Interviewer: The target is a DUF5667 domain-containing protein from Gemmataceae.

Its sequence is: MKAKRWGVTTGVMLVLSAWVGAQAPGRVLPAADRARLFQHHRVLAGMLVDHGLDLAASRHPLDRAEECQRTARTLGQALHRAAQEQDTSRLNQLSELLVLVIREGLAPTLHEAARLISPQSPEAKRLRDIRDRSRGELAQLRQQLTLEEAAERGLPLQTVLERLTSAESQLRLLGEEASTPASSSR

The starting minibinder is: MDEEDRIFARAMAKFMKLLKPMNKIEENGEEDADEEGFRILKEIVILMLDGFRKKRKAEKKKEKR

Predicted complex (target, then binder):
């Protein structure tokens, strides 16, 4: 919490964004800021549509899992960028979408594939590789956001970090201490 | 033409309908563009996941046999 006392704010960031400072605009964004925020959404929408079309074209459950993983990566990159820009609204919005993709797309697909695939097959390795890559990227994102929180007081990351931890846990495979609702009650 | 091509064509049509308003929002400079942009992003994700669920159900039905 000491990040503000010496100009960590001054040195790191603000440099970047200077600028508006004195007159807190918070309640109504200037037109240029609204246009810039909209462009982020437009670019992201195009990328998400590309992933959705690739998902619709995929023929194998593991190809679909890879498309979900790529979608999660795209959302995670956008989420990290929102944290760097201190865009609280987008942080919450994008973390909601990222969790939705993991919980409703990637995790169910991996769990279904794990039941169908022989443990000794090359497909079992591919499945574990997709899952490990996805968990690793979520963990890396959590670490990156923790660093942004330490640099910027008041950034409301607790809910976002909890969502990422939950999403990461949903990628546990059969036999890995599966998380039923509450936890380890046998 | 196989079923995958029909699924793709349908998905393309639905996704393109979601993207069209984004160009109009930008051109009009609307004050609620950020909220509308996110609503469209969320609908894209929901549409993606809905198609995904349908494929999983179809595969489970085949597995049952």
């Amino acid at each position: 919490m000491k990040a503000k006392r010496w100009g960590v704010t001054t040195g790191v960031m603000l440099v970047l964004s200077a600028w508006v400072g004195a007159q807190a605009p918070g309640r109504v964004l200037p037109a240029a800021d609204r246009a810039r925020l909209f462009q982020h959404h437009r670019v992201l929408a195009g990328m998400l549509v590309d992933h959705g079309l690739d998902l619709a074209a995929s023929r194998h459950p593991l190809d679909r899992a890879e498309e979900c993983q790529r979608t999660a990566r795209t959302l995670g990159q956008a989420l990290h960028r929102a944290a760097q820009e201190q865009d609280t609204s987008r942080l919450n919005q994008l973390s909601e979408l990222l969790v939705l993709v993991i919980r409703e797309g990637l995790a169910p697909t991996l769990h279904e594939a794990a039941r169908l695939i022989s443990p000794q097959s090359p497909e079992a390795k591919r499945l574990r590789d997709i899952r490990d890559r996805s968990r690793g990227e979520l963990a890396q994102l959590r670490q990156q956001l923790t660093l942004e929180e330490a640099a910027e007081r008041g950034l409301p990351l607790q809910t976002v970090l909890e969502r990422l931890t939950s999403a990461e846990s949903q990628l546990r495979l059969l036999g890995e201490e599966a998380s039923t609702p509450a936890s380890s009650s046998r | 033409m196989d079923e995958e091509d029909r699924i793709f064509a349908r998905a393309m049509a639905k996704f393109m309908k979601l993207l069209k308003p984004m160009n109009k929002i930008e051109e009009n400079g609307e004050e609620d563009a950020d909220e509308e942009g996110f609503r469209i992003l969320k609908e894209i994700v929901i549409l993606m996941l809905d198609g995904f669920r349908k494929k999983r159900k179809a595969e489970k039905k085949k597995e049952k046999r």

All structures and binding effects here are computed, not measured, and could be mistaken.

How would you describe the impact of the binder edits M12P, K60P and E63M?

Designer: Negligible, the prediction says, so the starting design stays the running best. Binder P12 still touches target L53. P60 gives up a salt bridge to target E112, while M63 removes a negative charge near that same glutamate and rests on target P61. Loss and relief may cancel.

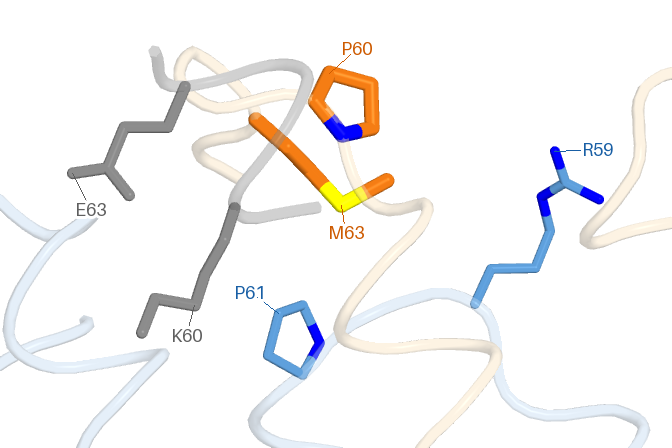
E63M and K60P near target R59 and P61, with the old binder overlaid on the new pose, old side chains gray, new ones orange and target residues blue. Dashes in these pictures mark polar contacts in a single prediction; the description keeps to bonds found in a majority of the models.

Interviewer: Should L19N, G37D and F52M go into the affinity-maturation round?

Designer: Optional; predicted binding seems unaffected, and they aren't kept. The binder shifts, with N19 trading nonpolar contact with target A45 and V49 for a hydrogen bond to target R42. Binder D37 hydrogen-bonds to target H41, and M52 keeps the phenylalanine's neighbors. The polar gains may offset the lost packing.

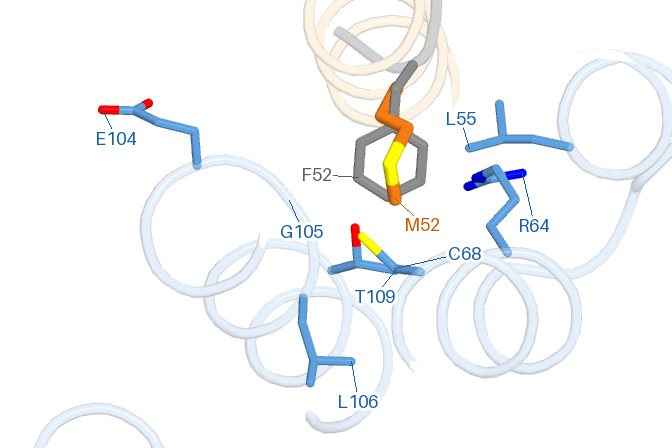
F52M among target L55, R64, C68, G105 and T109.

Interviewer: Do E4H, F8Y and R56E leave binding unchanged?

Designer: No, predicted binding goes up, making this the running best. Binder H4 still lies against target R59, and Y8 against target L53 and A57. E56 loses the arginine's contact with target P108 and only grazes target R64 and T109. These contacts don't explain the gain.

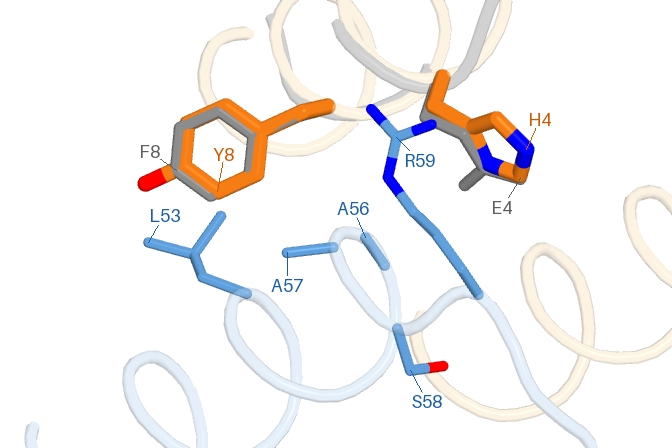
F8Y and E4H beside target L53, A57 and R59.

Interviewer: What is the impact of I25L, E30Y and F38W?

Designer: Most likely negligible, as modelled, so the running best stands. Binder L25 stays on target F38, and Y30 settles against target R34, A35 and F38. The binder's larger W38 adds target H41, R90 and L94 to its neighbors. However, binder K42 loses its salt bridge to target E96, and the extra packing brings no net benefit.

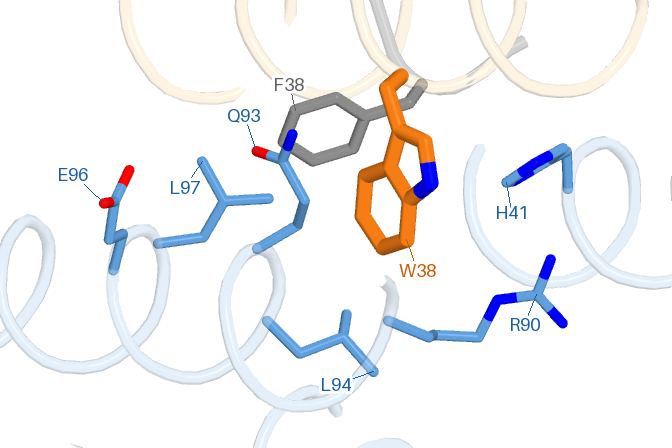
Binder F38W among target H41, R90, Q93, L94 and L97.

Interviewer: Should E26Y, F38L and M48F go forward?

Designer: No; they're predicted to undermine binding severely, and the variant can't be placed reliably. In the running best, binder E26 pairs with target R42, binder F38 touches target Q93 and L97, and M48 nestles among target H51, G52, L55 and T71. Losing the charge pair or forcing a rigid ring into methionine's space could be responsible.

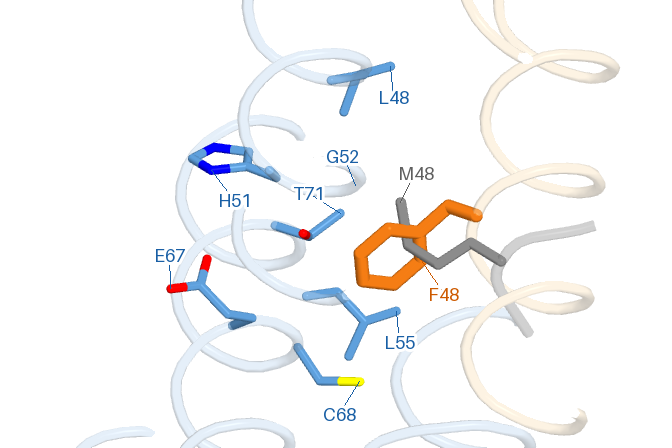
M48F with target H51, G52, L55 and T71.

Interviewer: Do D5Q, A11S and I44Y leave binding as it is?

Designer: No, predicted binding falls sharply, with no trustworthy bound arrangement. Before the edits, binder D5 and A11 only brush the target, whereas I44 sits against target A45, L48 and V49. I suspect a bulky, polar-tipped tyrosine fits that nonpolar patch poorly, though the trial doesn't isolate it.

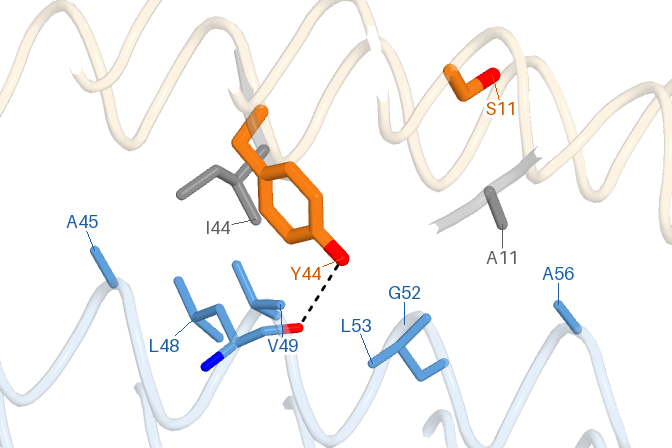
I44Y and A11S near target A45, L48, V49, L53 and A56.

Interviewer: How would you describe the effect of M12L, E31W and K55W?

Designer: Negative, by the prediction. Binder L12 keeps touching target L53, and W31 reaches from the loop to target F38. Binder K55 hydrogen-bonds to the backbone of target A56 and S58, but tryptophan keeps only the A56 bond. That may hurt, as may binder D34 coming near the similarly charged target D87.

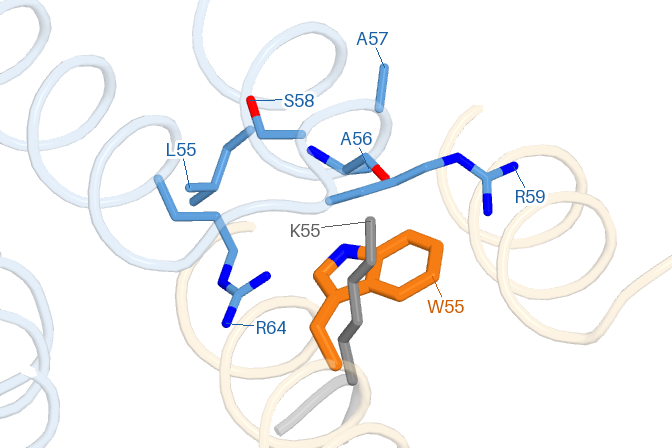
K55W beside target A56, S58 and R64.

Interviewer: Do N23D, D32Y and I46V belong in affinity maturation?

Designer: Yes; they're predicted to boost binding and become part of the running best. Binder D23 turns a glancing contact with target R42 into a salt bridge. In the loop, where aspartate has no lasting contact, Y32 lays its ring against target F38 and H41 and hydrogen-bonds to the histidine. V46, like isoleucine, hardly reaches target L100, so the other two edits are the likelier contributors.

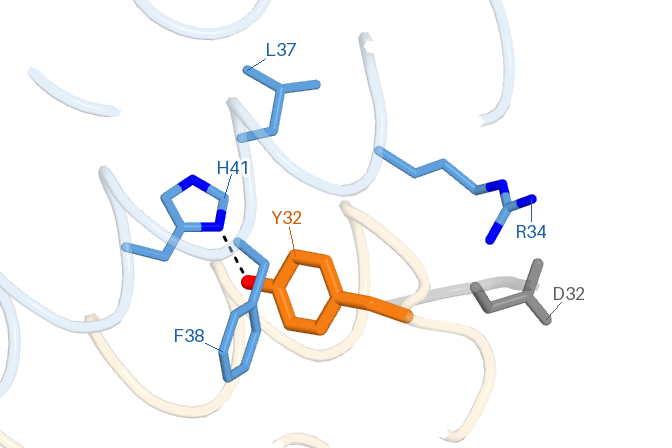
D32Y near target L37, F38 and H41, with the old binder overlaid on the new pose.

Interviewer: Is binding unchanged by I25M, E59M and K60D?

Designer: No, computed binding goes down. Binder M25 still meets target F38, but on the second helix M59 forfeits a salt bridge to target R64, and D60 puts negative charge beside target E112. Lost attraction and added repulsion plausibly explain the drop.

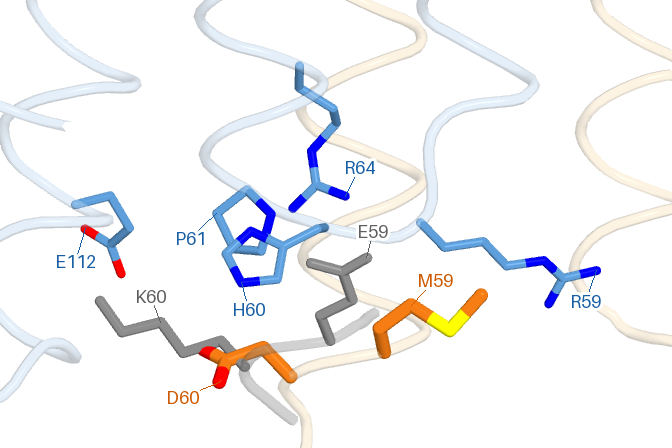
E59M and K60D near target R64 and E112.

Interviewer: What impact do H4K, Y32F and E56Q have?

Designer: A negative one is expected. Binder K4 brings positive charge next to target R59, and the salt bridges from binder D2 and D5 to that arginine disappear. F32 keeps the ring contacts but lacks the hydroxyl to bond with target H41, while Q56 stays peripheral. Either the charge clash or the missing bond could matter.

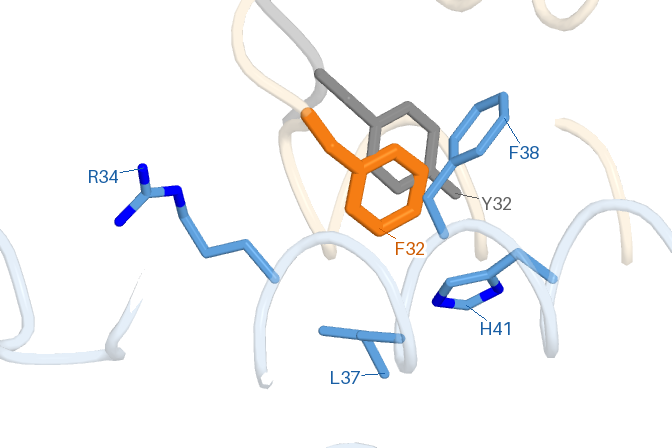
Y32F beside target L37, F38 and H41.

Interviewer: Should D2L, E31F and K42Q be carried forward?

Designer: No; they seem to weaken modelled binding greatly. Binder L2 cannot keep the salt bridge to target R59, while Q42 still touches target L97. F31 gains contact with target R34, A35 and F38, but neighboring Y32 lets go of target H41. The new ring may pull the loop out of a better arrangement.

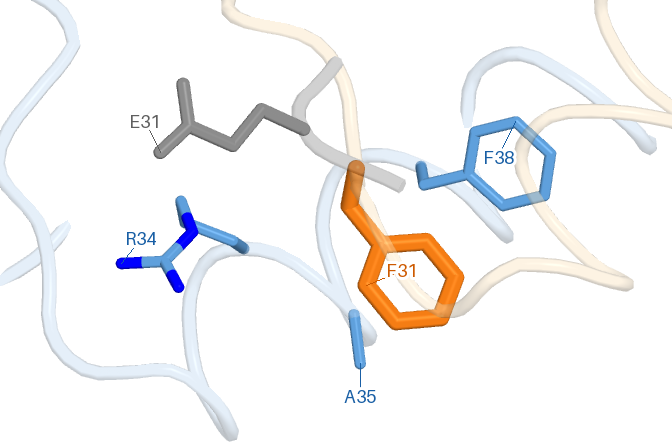
E31F with target R34, A35 and F38.

Interviewer: Do E26Q, G29N and K42I leave binding unchanged?

Designer: No, predicted binding drops steeply, and no dependable placement emerges. Beforehand, binder E26 pairs with target R42, K42 touches target L97, and G29 has no stable partner. E26 is again replaced in a large loss, suggesting it matters, although the loop may also need glycine's flexibility.

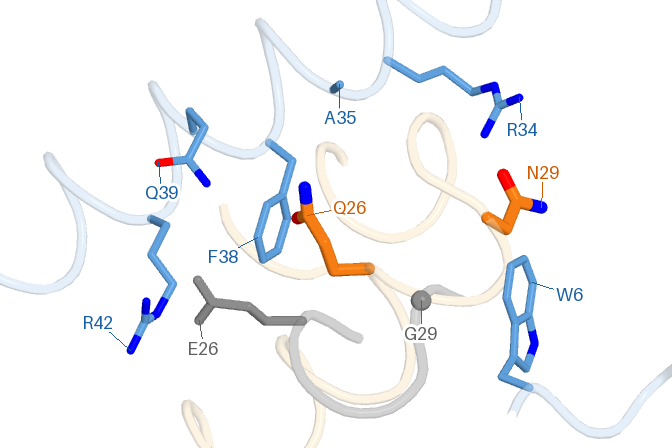
E26Q and G29N near target F38, Q39 and R42, with the variant overlaid on the earlier design's pose.

Interviewer: How would you describe the impact of I25V, E35K and K55E?

Designer: Strongly negative, according to the prediction. Binder E55 cannot donate lysine's hydrogen bonds to the backbone of target A56 and S58, and it disengages. The shorter V25 scarcely reaches target F38, and binder M22 and Y32 lose that ring too. Binder position 35 stays out of contact, so the damage probably arises at the other two sites.

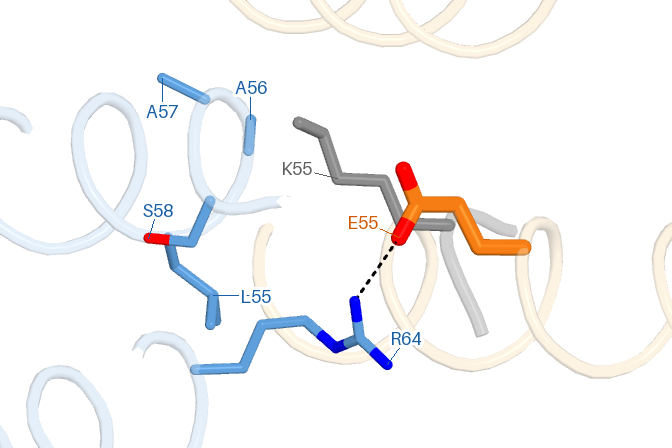
K55E beside target A56, S58 and R64.

Interviewer: Should L19I, L49P and R53V go into affinity maturation?

Designer: No; they're expected to undermine binding badly. The binder shifts, I19 loses target V49, and V53 loses arginine's hydrogen bond to the backbone of target E104. P49 leaves target L100 and meets target L55 and G105. Proline may also distort the second helix, which would fit binder M48 and F52 both slipping off target L55.

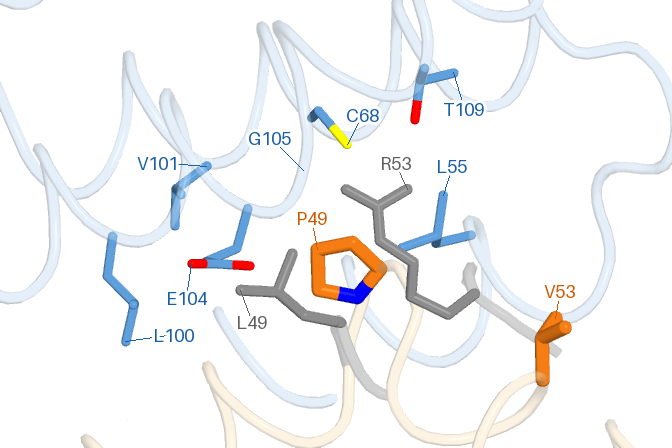
L49P and R53V near target L55, L100, E104 and G105.

Interviewer: Does binding stay the same with M22R, G29Y and F52M?

Designer: No, predicted binding goes far down. Binder M22 fits among target F38, H41, R42 and A45, whereas arginine holds none of them, perhaps repelled by R42. Y29 gains target R34, but the binder shifts and its N-terminus releases target R59. M52 keeps most of its neighbors and appears in an earlier neutral trial, so I mainly suspect M22R.

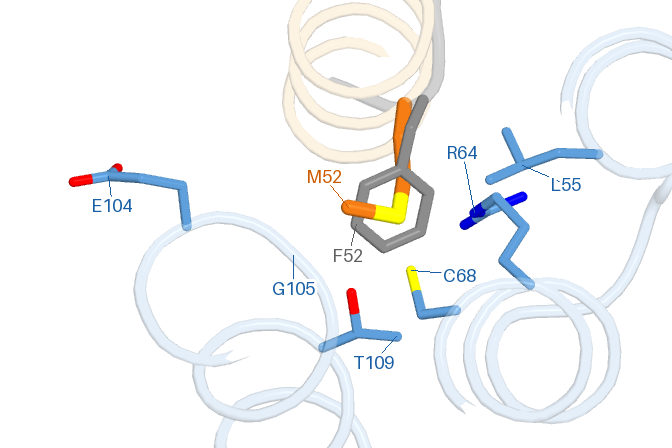
F52M among target L55, R64, C68 and G105.

Interviewer: What is the impact of M12E, F38L and F52L?

Designer: Positive, as predicted, and this becomes the running best. Binder E12 still touches target L53. Binder L38 keeps target Q93 and exchanges L97 for H41 and R90, while L52 keeps target L55, R64 and G105. Neither ring appears necessary, and F38L alone probably doesn't explain its earlier trial's large loss. The contacts give no clear reason for the gain.

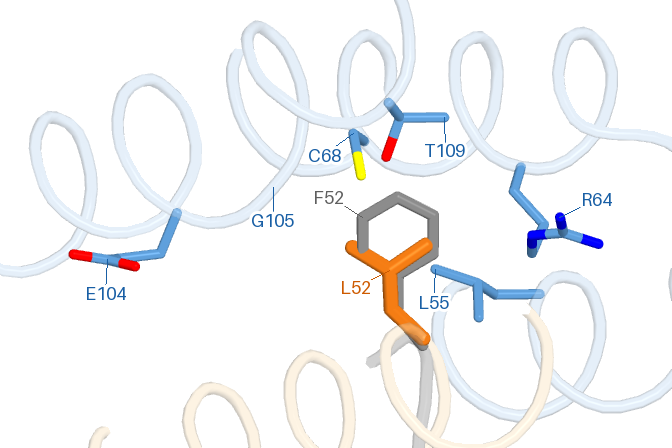
F52L near target L55, R64 and G105, with the old binder overlaid on the new pose.

Interviewer: Which design is best overall?

Designer: That one, predicted to bind far better than the start, with a confidently modelled interface. It carries E4H, F8Y, M12E, N23D, D32Y, F38L, I46V, F52L and R56E.

Its sequence is: MDEHDRIYARAEAKFMKLLKPMDKIEENGEEYADEEGLRILKEIVVLMLDGLRKKEKAEKKKEKR

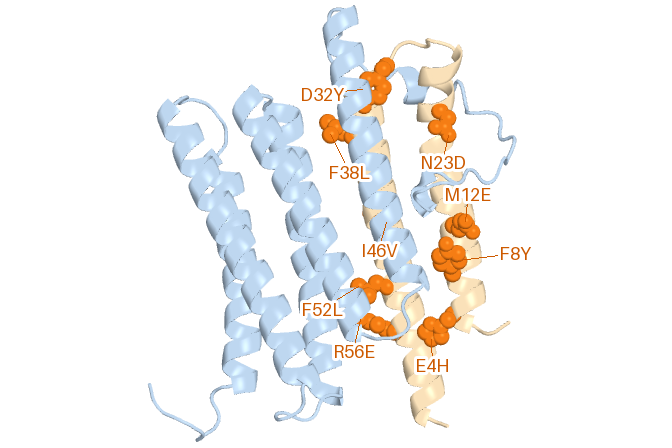
The whole final complex, with the target pale blue, the binder pale orange and side chains that differ from the start as orange spheres.

Interviewer: What does this target want from a binder?

Designer: The edits come in groups, so individual roles are inferred. The predictions favor a nonpolar core, with binder F15, L19, M22, L41, I44 and M48 along the target helix from F38 to L55, and binder L49 on target L100. Leucine suffices at binder positions 38 and 52, and position 12 looks tolerant. In the loop, they favor tyrosine at 32, covering target F38 and hydrogen-bonding to target H41.

Around that core, they favor complementary polar groups: binder D2 and D5 for target R59, D23 for target R42, E59 for target R64, and K55 for the backbone of target A56 and S58. Binder E26 seems worth keeping, although its final contact is with target F38 rather than a salt bridge.

They tend to disfavor like charges beside target R59 or E112, arginine at binder position 22, large rings at 31, 44 or 48, and proline at 49.